Client: What surface of the target does this nanobody cover?

Consultant: A mostly helical patch on holo-[acyl-carrier-protein] synthase from Gordonia, where aromatic and aliphatic side chains lie among charged ones, with a loop alongside. Every structure and binding effect discussed here is a computer prediction, not a measurement.

Client: Here is the target: MRISVGCDLIDVADVAESIDTFGDRYLHRVYTEQEVAACEGSAFAERLAARFAAKEAVIKALGMVDVPTPLREIEVVSRAGVPSVVLSGGVARWADACGWSGSSVSLSHTGSQAMAVVMGFVRE

And the starting nanobody: EVQLVESGGGLVQAGGSLRLFCAASGFTFSTSLMAWLRQAPGKRREWVALISHDGSAEYADSVKDRFTISRDNAKNTVSLQMNSLKPEDTAIYFCARFLHFILLLWGQGTQVTVSS

Backbone model:
């Protein structure tokens, strides 16, 4: 088994600006309905920024940096407070082609920055 | 060195037309989502038009069918053709660069004033 790693750090203000400027157009293009619902409440922009960072970290770990990638196909789900990544569509097919058998994700944020680290488990 | 420079603003009578230009430098223009935003006095900044790397365009309802966004990837420029201008279109217009709908850069802006 081989490990593929990706990491991303983003300013929360950038996500907040996109929400303010584009509203539902931004939210619907980047996140699933479940992701938005999971972030509603306090720290909305911070929690969305962390999920955005997770999507970028997945793209880096898969080597898709120059490929237009539908970010909704990279979903961060939470069960009992533990985040995980679920891939769908073209991203899932790309991950299968790379030999990804699973992944692990960790998210973190402050009031000003959010980050994610993703580890893909690659068969061989 | 990374810059967006807007031009083409000015004073125009209602019903008139203007064409705005944005010159981009210092980044990979051909893969960027580009947009025009505007801000009227005392109001929030709002988006006006978007254009994807492949030339597909989207418009705010208030300007649809009156404004046309276009890009020239060879010259690293974005333009906004504004027809049938109304006093409500009076604003500072900004060229902006986005990656996955995250604002990366915007310019100083160019003033458009539409008199009745």
């Amino acid at each position: 088994m081989r490990i593929s790693v990706g990491c991303d750090l983003i300013d929360v203000a950038d996500v907040a600006e996109s929400i303010d400027t584009f509203g539902d157009r931004y939210l619907h293009r980047v996140y699933t309905e479940q992701e938005v619902a999971a972030c509603e409440g306090s720290a909305f922009a911070e929690r969305l920024a962390a999920r955005f960072a997770a999507k970028e970290a997945v793209i880096k770990a898969l080597g898709m940096v120059d490929v237009p990638t539908p970010l909704r196909e990279i979903e961060v789900v939470s069960r009992a407070g533990v985040p995980s990544v679920v891939l769908s569509g073209g991203v899932a097919r790309w991950a299968d082609a790379c030999g990804w058998s699973g992944s692990s994700v960790s998210l973190s944020h402050t009031g000003s920055q959010a980050m994610a680290v993703v580890m893909g488990f690659v068969r061989e | 060195e990374v810059q967006l420079v807007e031009s083409g603003g000015g004073l125009v009578q209602a019903g008139g037309s203007l064409r705005l230009f944005c010159a981009a430098s210092g980044f990979t223009f051909s893969t960027s989502l580009m947009a025009w935003l505007r801000q009227a006095p005392g109001k929030r900044r709002e988006w006006v038009a978007l254009i994807s790397h492949d030339g597909s365009a989207e418009y705010a309802d208030s300007v649809k069918d009156r404004f046309t966004i276009s890009r020239d990837n060879a010259k690293n420029t974005v333009s906004l053709q504004m027809n049938s201008l109304k006093p409500e279109d009076t604003a500072i217009y900004f060229c902006a660069r986005f990656l996955h709908f995250i604002l990366l850069l915007w310019g100083q802006g160019t003033q458009v004033t539409v008199s009745s």

How do they meet?

Consultant: I number each chain sequentially, without an antibody scheme. The binder's CDR3 loop reaches target residues including Phe22, Tyr26 and Phe52, while CDR2 meets Phe22, Arg25, Arg29 and Pro68. In the binder's framework, Trp47 rests on target Thr21, Phe22 and Arg25, and Arg44 and Arg45 pair with target Asp20 and Glu17. Each design mutates the incumbent, meaning the best binder so far.

Client: What does Leu103→Met do? That CDR3 leucine only grazes target Glu17 and Ser18.

Consultant: Computed binding stays about level, so the starting design remains the incumbent. Methionine grazes the same pair, and binder Ile102 loses contact with target Ile10. Another nonpolar side chain probably offers these polar neighbours little.

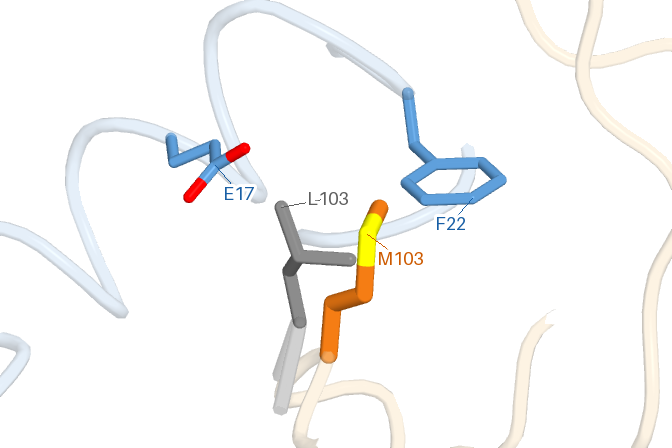
Leu103→Met near target Glu17 and Phe22, with the old side chain gray, the new one orange and target residues blue. Each close-up shows one of several predicted models, with close polar atoms joined by dashes; a bond that most other predictions lack is treated as absent in the text.

Client: And Ile102→Leu + Leu103→Ile? Ile102 touches target Ile10, Asp14, Val15, Tyr26 and Phe52, while Leu103 skims Glu17 and Ser18.

Consultant: Predicted affinity hardly moves, and neither mutation is kept. Leu102 gives up target Ile10 and Tyr26, while Ile103 meets Thr21 and Phe22 and makes a backbone hydrogen bond to Ser18. The gains and losses may cancel.

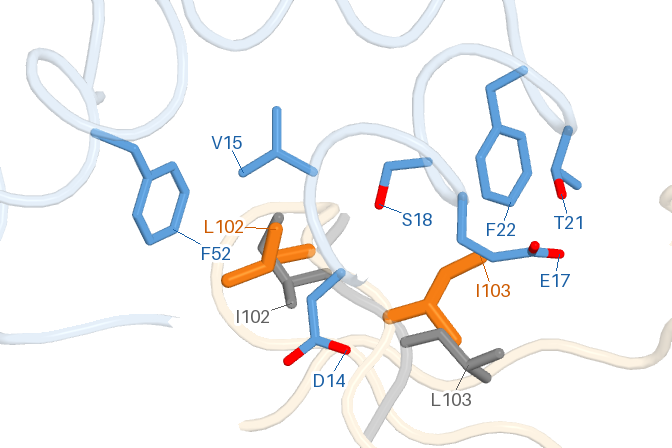
Ile102→Leu + Leu103→Ile among target Asp14, Val15, Ser18, Thr21, Phe22 and Phe52.

Client: In CDR2, Glu58 forms salt bridges with target Arg25 and Arg29. What about Glu58→Gln?

Consultant: It underperforms in silico and is dropped. No reliable bound arrangement emerges, so there are no new contacts to describe. Glutamine is similar in size but neutral, which suggests that the arginines favor a negative partner.

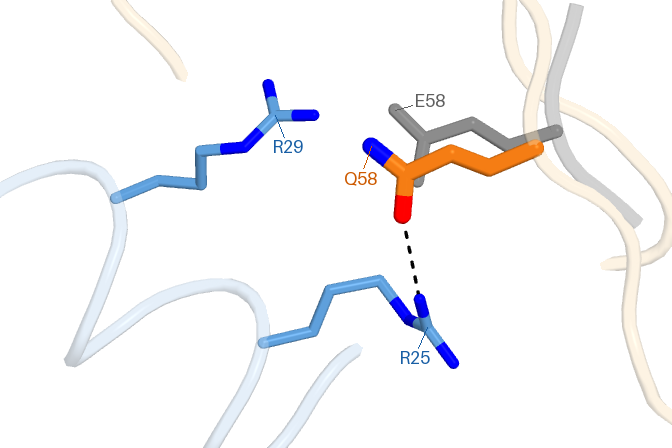
Glu58→Gln beside target Arg25 and Arg29.

Client: How does Leu50→Gln fare? That CDR2 leucine lies against target Phe22.

Consultant: It is a poorer predicted binder, so leucine stays. The nanobody's placement is again uncertain. A polar amide is plausibly less suited than leucine to covering an aromatic ring.

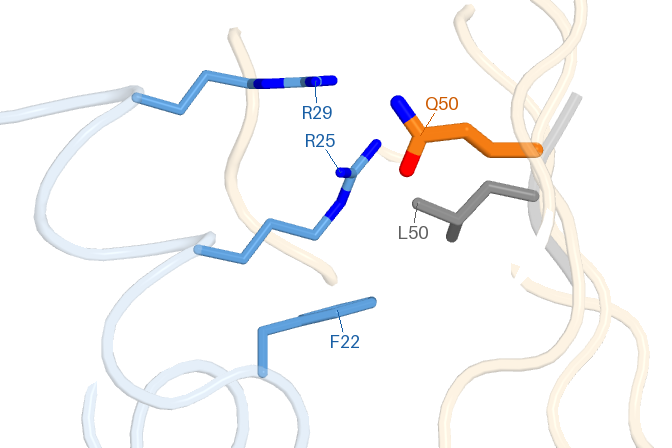
Leu50→Gln near target Phe22, Arg25 and Arg29.

Client: Take Phe98→Trp + Phe101→Tyr in CDR3. Both phenylalanines touch target Phe22, and Phe101 also meets Arg25, Tyr26 and Arg29, with a backbone hydrogen bond to Ser18.

Consultant: Computed binding is much the same, and the incumbent stands. Trp98 spans target Phe22, Tyr26 and Arg29, while Tyr101 relocates to target Phe52 and Leu71 and hydrogen-bonds to the Thr69 backbone. Tryptophan seems to fill part of the vacated site, for no net benefit.

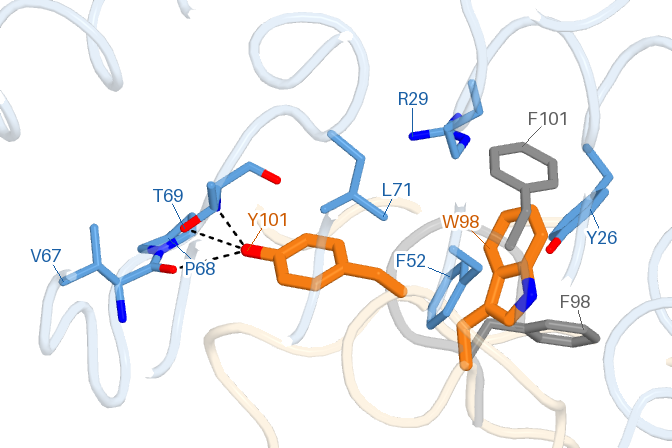
Phe98→Trp + Phe101→Tyr near target Tyr26, Arg29, Phe52, Thr69 and Leu71, with the old binder overlaid on the new pose.

Client: What about Leu103→Arg, at the leucine that brushes target Glu17 and Ser18?

Consultant: Predicted affinity increases, making this the incumbent. Arg103 forms a salt bridge with target Glu17, while binder Arg45 loses its own. A positive charge probably suits this acidic neighbour in a way that leucine, methionine and isoleucine cannot.

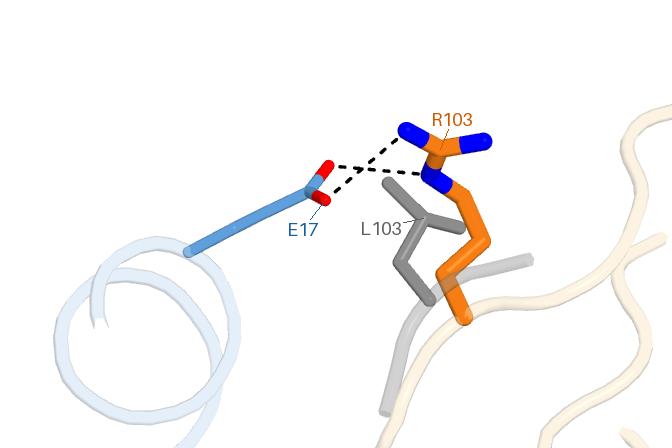
Leu103→Arg beside target Glu17.

Client: Leu99 in CDR3 makes only glancing contact with target Phe52. What happens with Leu99→Trp?

Consultant: The design outperforms the incumbent in silico and replaces it. Trp99 lies against target Glu56 and hydrogen-bonds to it. The indole offers a broader surface and an NH donor, either of which could help.

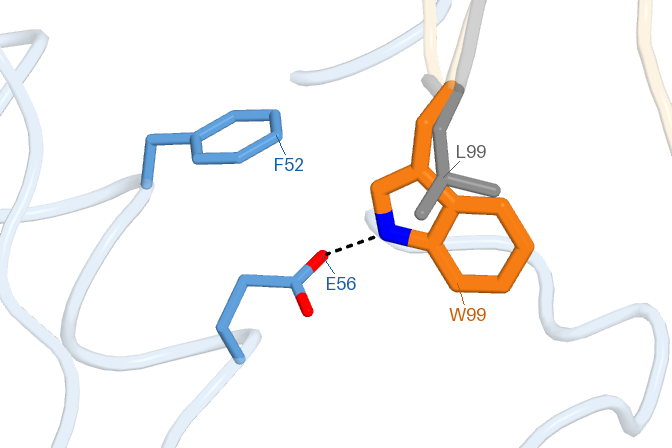
Leu99→Trp near target Phe52 and Glu56.

Client: And Phe98→Tyr + Phe101→Trp? Both old rings contact target Phe22, with Phe101 also reaching Ser18, Arg25, Tyr26 and Arg29.

Consultant: Computed binding goes up, and both mutations carry forward. Tyr98 stays on target Phe22, while Trp101 keeps the old contacts and adds Val30. The hydrogen bond to target Glu56 passes from binder Trp99 to His100, and binder Ile102 leaves target Tyr26. The larger ring may fill its site more fully, but neither mutation can be credited alone.

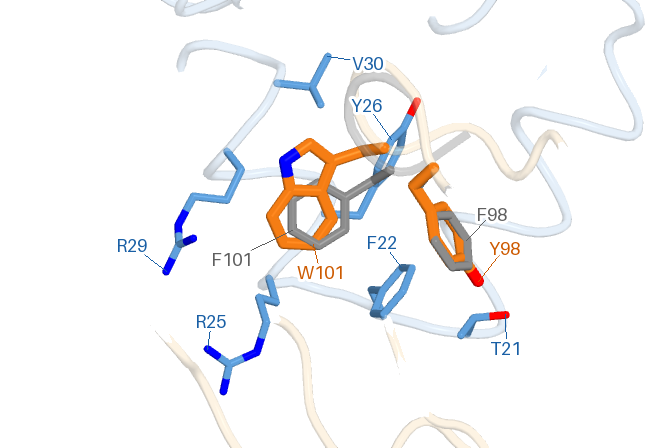
Phe98→Tyr + Phe101→Trp among target Phe22, Arg25, Tyr26, Arg29 and Val30.

Client: Tyr98 now rests on target Phe22, and Arg103 pairs with target Glu17. What does Tyr98→Phe + Arg103→Lys do?

Consultant: Predicted affinity decreases sharply, so the pair is discarded. Phe98 still touches target Phe22, and Lys103 still bridges to Glu17. The contacts do not explain the drop, and either mutation or both could be responsible.

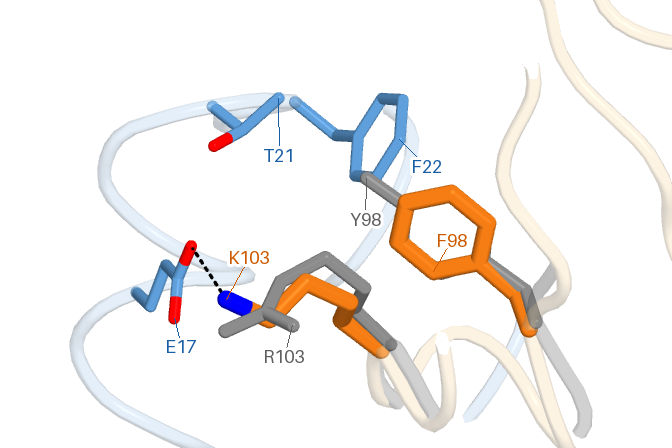
Tyr98→Phe + Arg103→Lys near target Glu17, Thr21 and Phe22.

Client: How about Leu33→Met + Ser52→Glu, in CDR1 and CDR2? Neither old residue consistently touches the target.

Consultant: This is a better predicted binder and becomes the incumbent. Glu52 forms a salt bridge with target Arg29, Met33 just brushes target Phe22, and binder His100 gains a hydrogen bond to the target's Thr69 backbone. The new charge pair is a plausible cause, though its effect is not isolated.

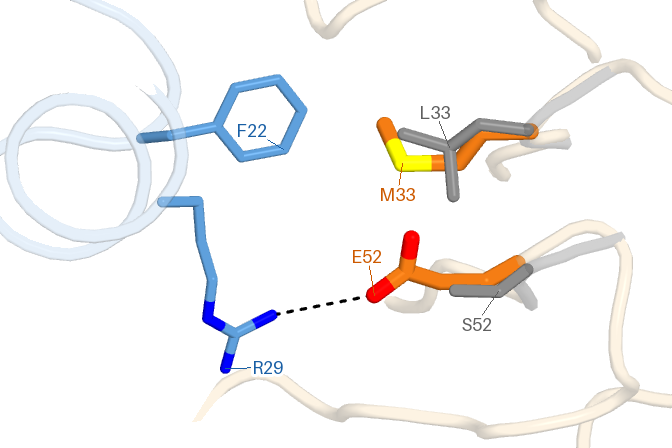
Leu33→Met + Ser52→Glu near target Phe22 and Arg29.

Client: What comes of Leu50→Val, at the leucine covering target Phe22?

Consultant: Computed binding goes down, and leucine is retained. Valine still reaches Phe22, but binder His100 loses its hydrogen bonds to target Glu56 and Thr69, and binder Trp99 trades contact with target Pro68 for a bond to Glu56. The shorter side chain may alter how CDR3 settles.

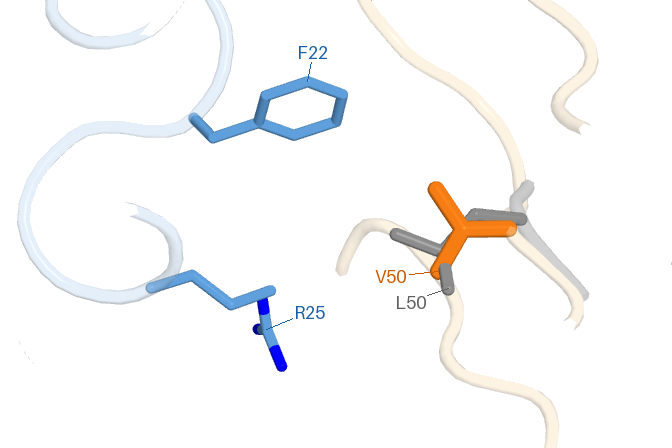
Leu50→Val beside target Phe22 and Arg25.

Client: And Arg103→Gln, where arginine bridges to target Glu17?

Consultant: That design underperforms in silico and is set aside. Gln103 only skims target Ser18, and binder His100 loses its bond to target Thr69. The missing salt bridge probably matters, although the earlier lysine design warns that a bridge is no guarantee.

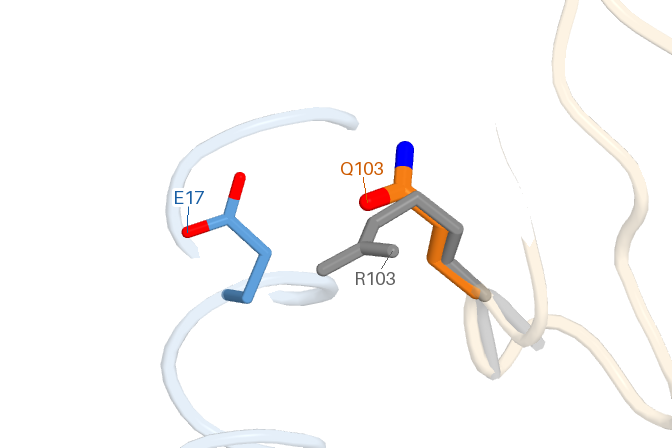
Arg103→Gln beside target Glu17.

Client: Tyr59 in CDR2 has marginal contact with target Arg25. What does Tyr59→Asp change?

Consultant: Predicted affinity is essentially unchanged, so tyrosine stays. Asp59 makes no lasting target contact. An added negative charge presumably does little unless it can reach the arginines.

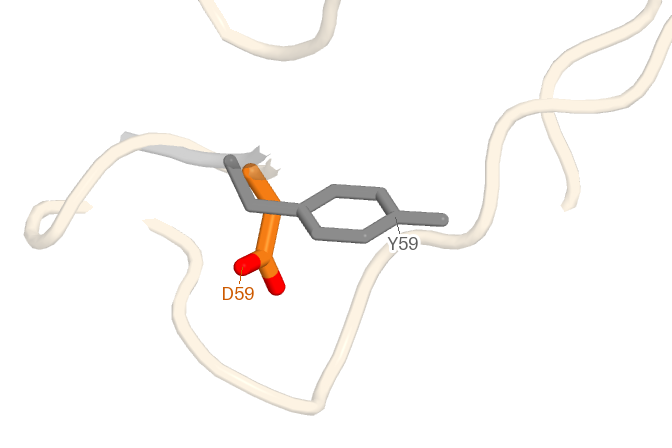
Tyr59→Asp, with no target residue close enough to be drawn.

Client: Consider Trp101→Phe + Ile102→Phe. Trp101 contacts target Ser18, Phe22, Arg25, Tyr26, Arg29 and Val30, and Ile102 contacts target Ile10, Asp14, Val15 and Phe52.

Consultant: It is a far poorer predicted binder, and the incumbent holds. The nanobody shifts, leaving Phe101 grazing target Glu56 and Val65, and Phe102 on target Phe52 alone. Binder Glu58 also loses target Arg29. Since the starting design accommodates Phe101, bulk at 102 is a suspect, but the pair cannot establish that.

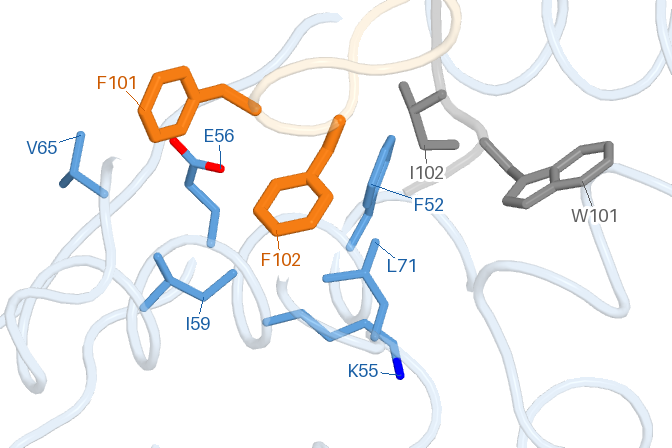
Trp101→Phe + Ile102→Phe near target Phe52, Glu56 and Val65, with the old binder overlaid on the new pose.

Client: What about Ile102→Asp, at that same site on target Ile10, Asp14, Val15 and Phe52?

Consultant: Computed binding goes down steeply, so isoleucine remains. Asp102 finds no stable partner, the nanobody moves, and binder His100 loses target Phe52, Glu56 and Thr69. A carboxylate is probably costly to bury in a largely nonpolar site, especially beside target Asp14.

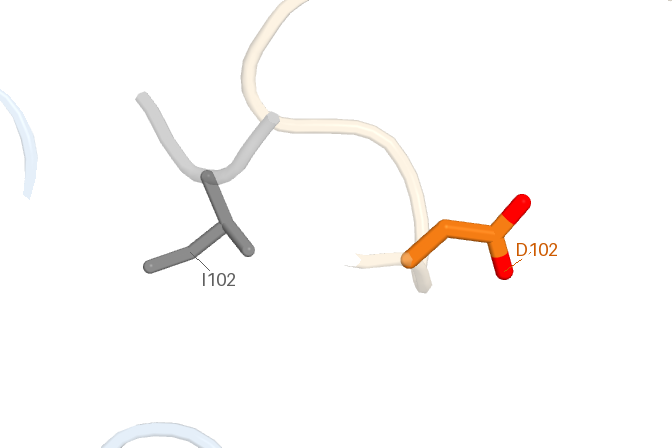
Ile102→Asp, with the old binder overlaid on the new pose and no target residue near enough to draw.

Client: How does Leu50→Phe + His100→Tyr compare? Leu50 touches target Phe22. His100 lies against target Phe52, Pro68 and Leu71 and hydrogen-bonds to Glu56 and the Thr69 backbone.

Consultant: It underperforms in silico by a wide margin, and neither mutation is kept. Phe50 meets target Phe22 and Arg25. Tyr100 keeps target Phe52, Leu71 and the Thr69 bond and adds Ile59, but loses Glu56 and Pro68. Binder Thr31 and Trp99 also leave Pro68. Either larger ring might disturb the fit against that target loop.

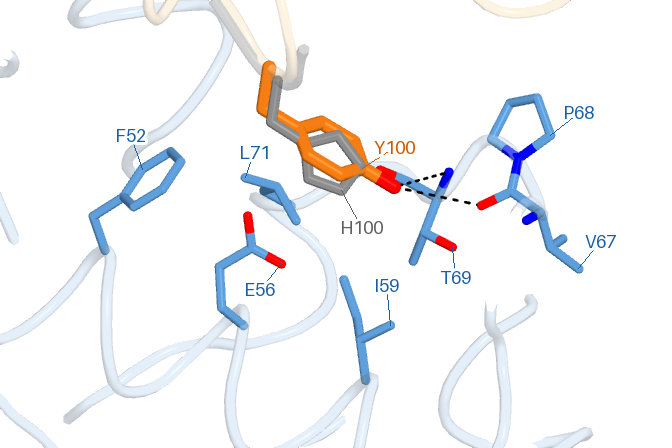
His100→Tyr among target Phe52, Glu56, Ile59, Pro68, Thr69 and Leu71.

Client: And Tyr98→Lys, where the ring sits against target Phe22?

Consultant: Predicted affinity decreases greatly, so tyrosine is retained. Lys98 still touches Phe22 and hydrogen-bonds to target Ser18, but binder Trp99 loses target Pro68, and His100 loses target Thr69 and Leu71. A flexible, charged chain may support CDR3 less well than an aromatic ring.

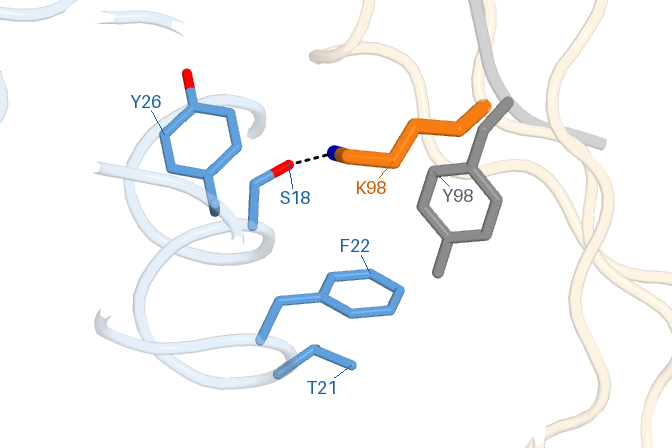
Tyr98→Lys near target Ser18, Thr21, Phe22 and Tyr26.

Client: What does Leu50→Lys do to the design, given that leucine's contact with target Phe22?

Consultant: It yields a much poorer predicted binder, and the incumbent stays. Lys50 puts its positive charge close to target Arg29. Repulsion and the loss of leucine's nonpolar contact probably both contribute, even though binder Met33 now lies against Phe22.

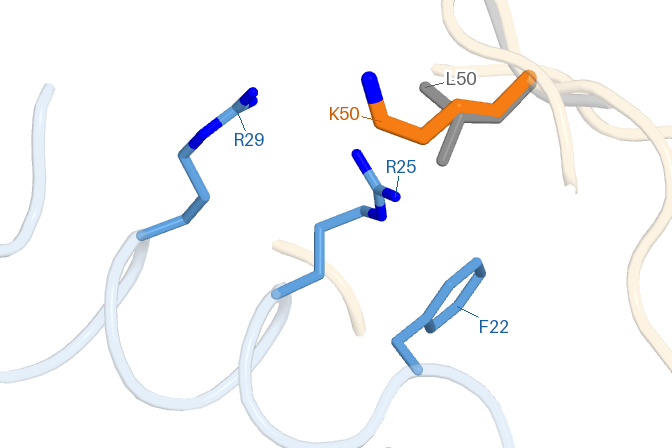
Leu50→Lys near target Phe22, Arg25 and Arg29.

Client: Which design is best overall?

Consultant: The one carrying Leu33→Met + Ser52→Glu + Phe98→Tyr + Leu99→Trp + Phe101→Trp + Leu103→Arg. It is a far better predicted binder than the start, and its interface is modelled with confidence.

Its sequence is: EVQLVESGGGLVQAGGSLRLFCAASGFTFSTSMMAWLRQAPGKRREWVALIEHDGSAEYADSVKDRFTISRDNAKNTVSLQMNSLKPEDTAIYFCARYWHWIRLLWGQGTQVTVSS

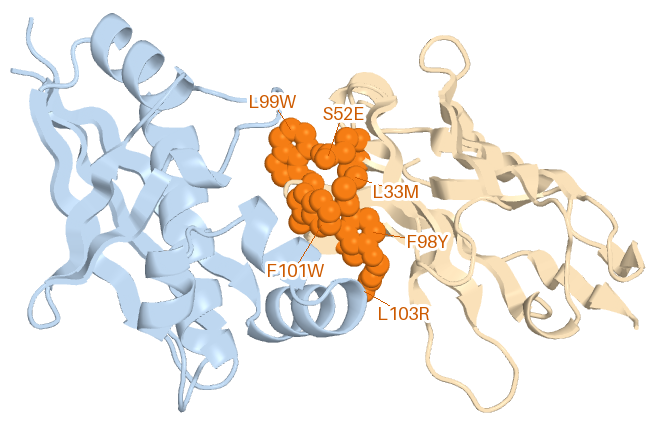
The final complex, with the target pale blue, the binder pale orange and side chains that differ from the start as orange spheres.

Client: So what does this target want from a binder?

Consultant: The predictions favor an aromatic and aliphatic core. Binder Trp47, Leu50, Tyr98 and Trp101 gather around target Phe22, with Trp101 extending to Tyr26 and Val30. Binder Ile102 suits the patch of target Ile10, Val15 and Phe52, where leucine also seems tolerable. Binder Trp99 ends up along the target loop from Asp66 to Pro68, and His100 combines ring contacts with hydrogen bonds to target Glu56 and Thr69.

Around that core, they favor complementary charges: binder Glu58 facing target Arg25 and Arg29, probably helped by Glu52, and binder Arg103 facing target Glu17.

They disfavor neutral glutamine at binder positions 58 and 103, a shorter or polar replacement for Leu50, and especially charge in the core, as with lysine at 50 or 98 and aspartate at 102. The paired changes to Phe50 with Tyr100 and to Phe101 with Phe102 also lower computed binding sharply. So does Phe98 with Lys103, so even conservative mutations that preserve the contacts need checking.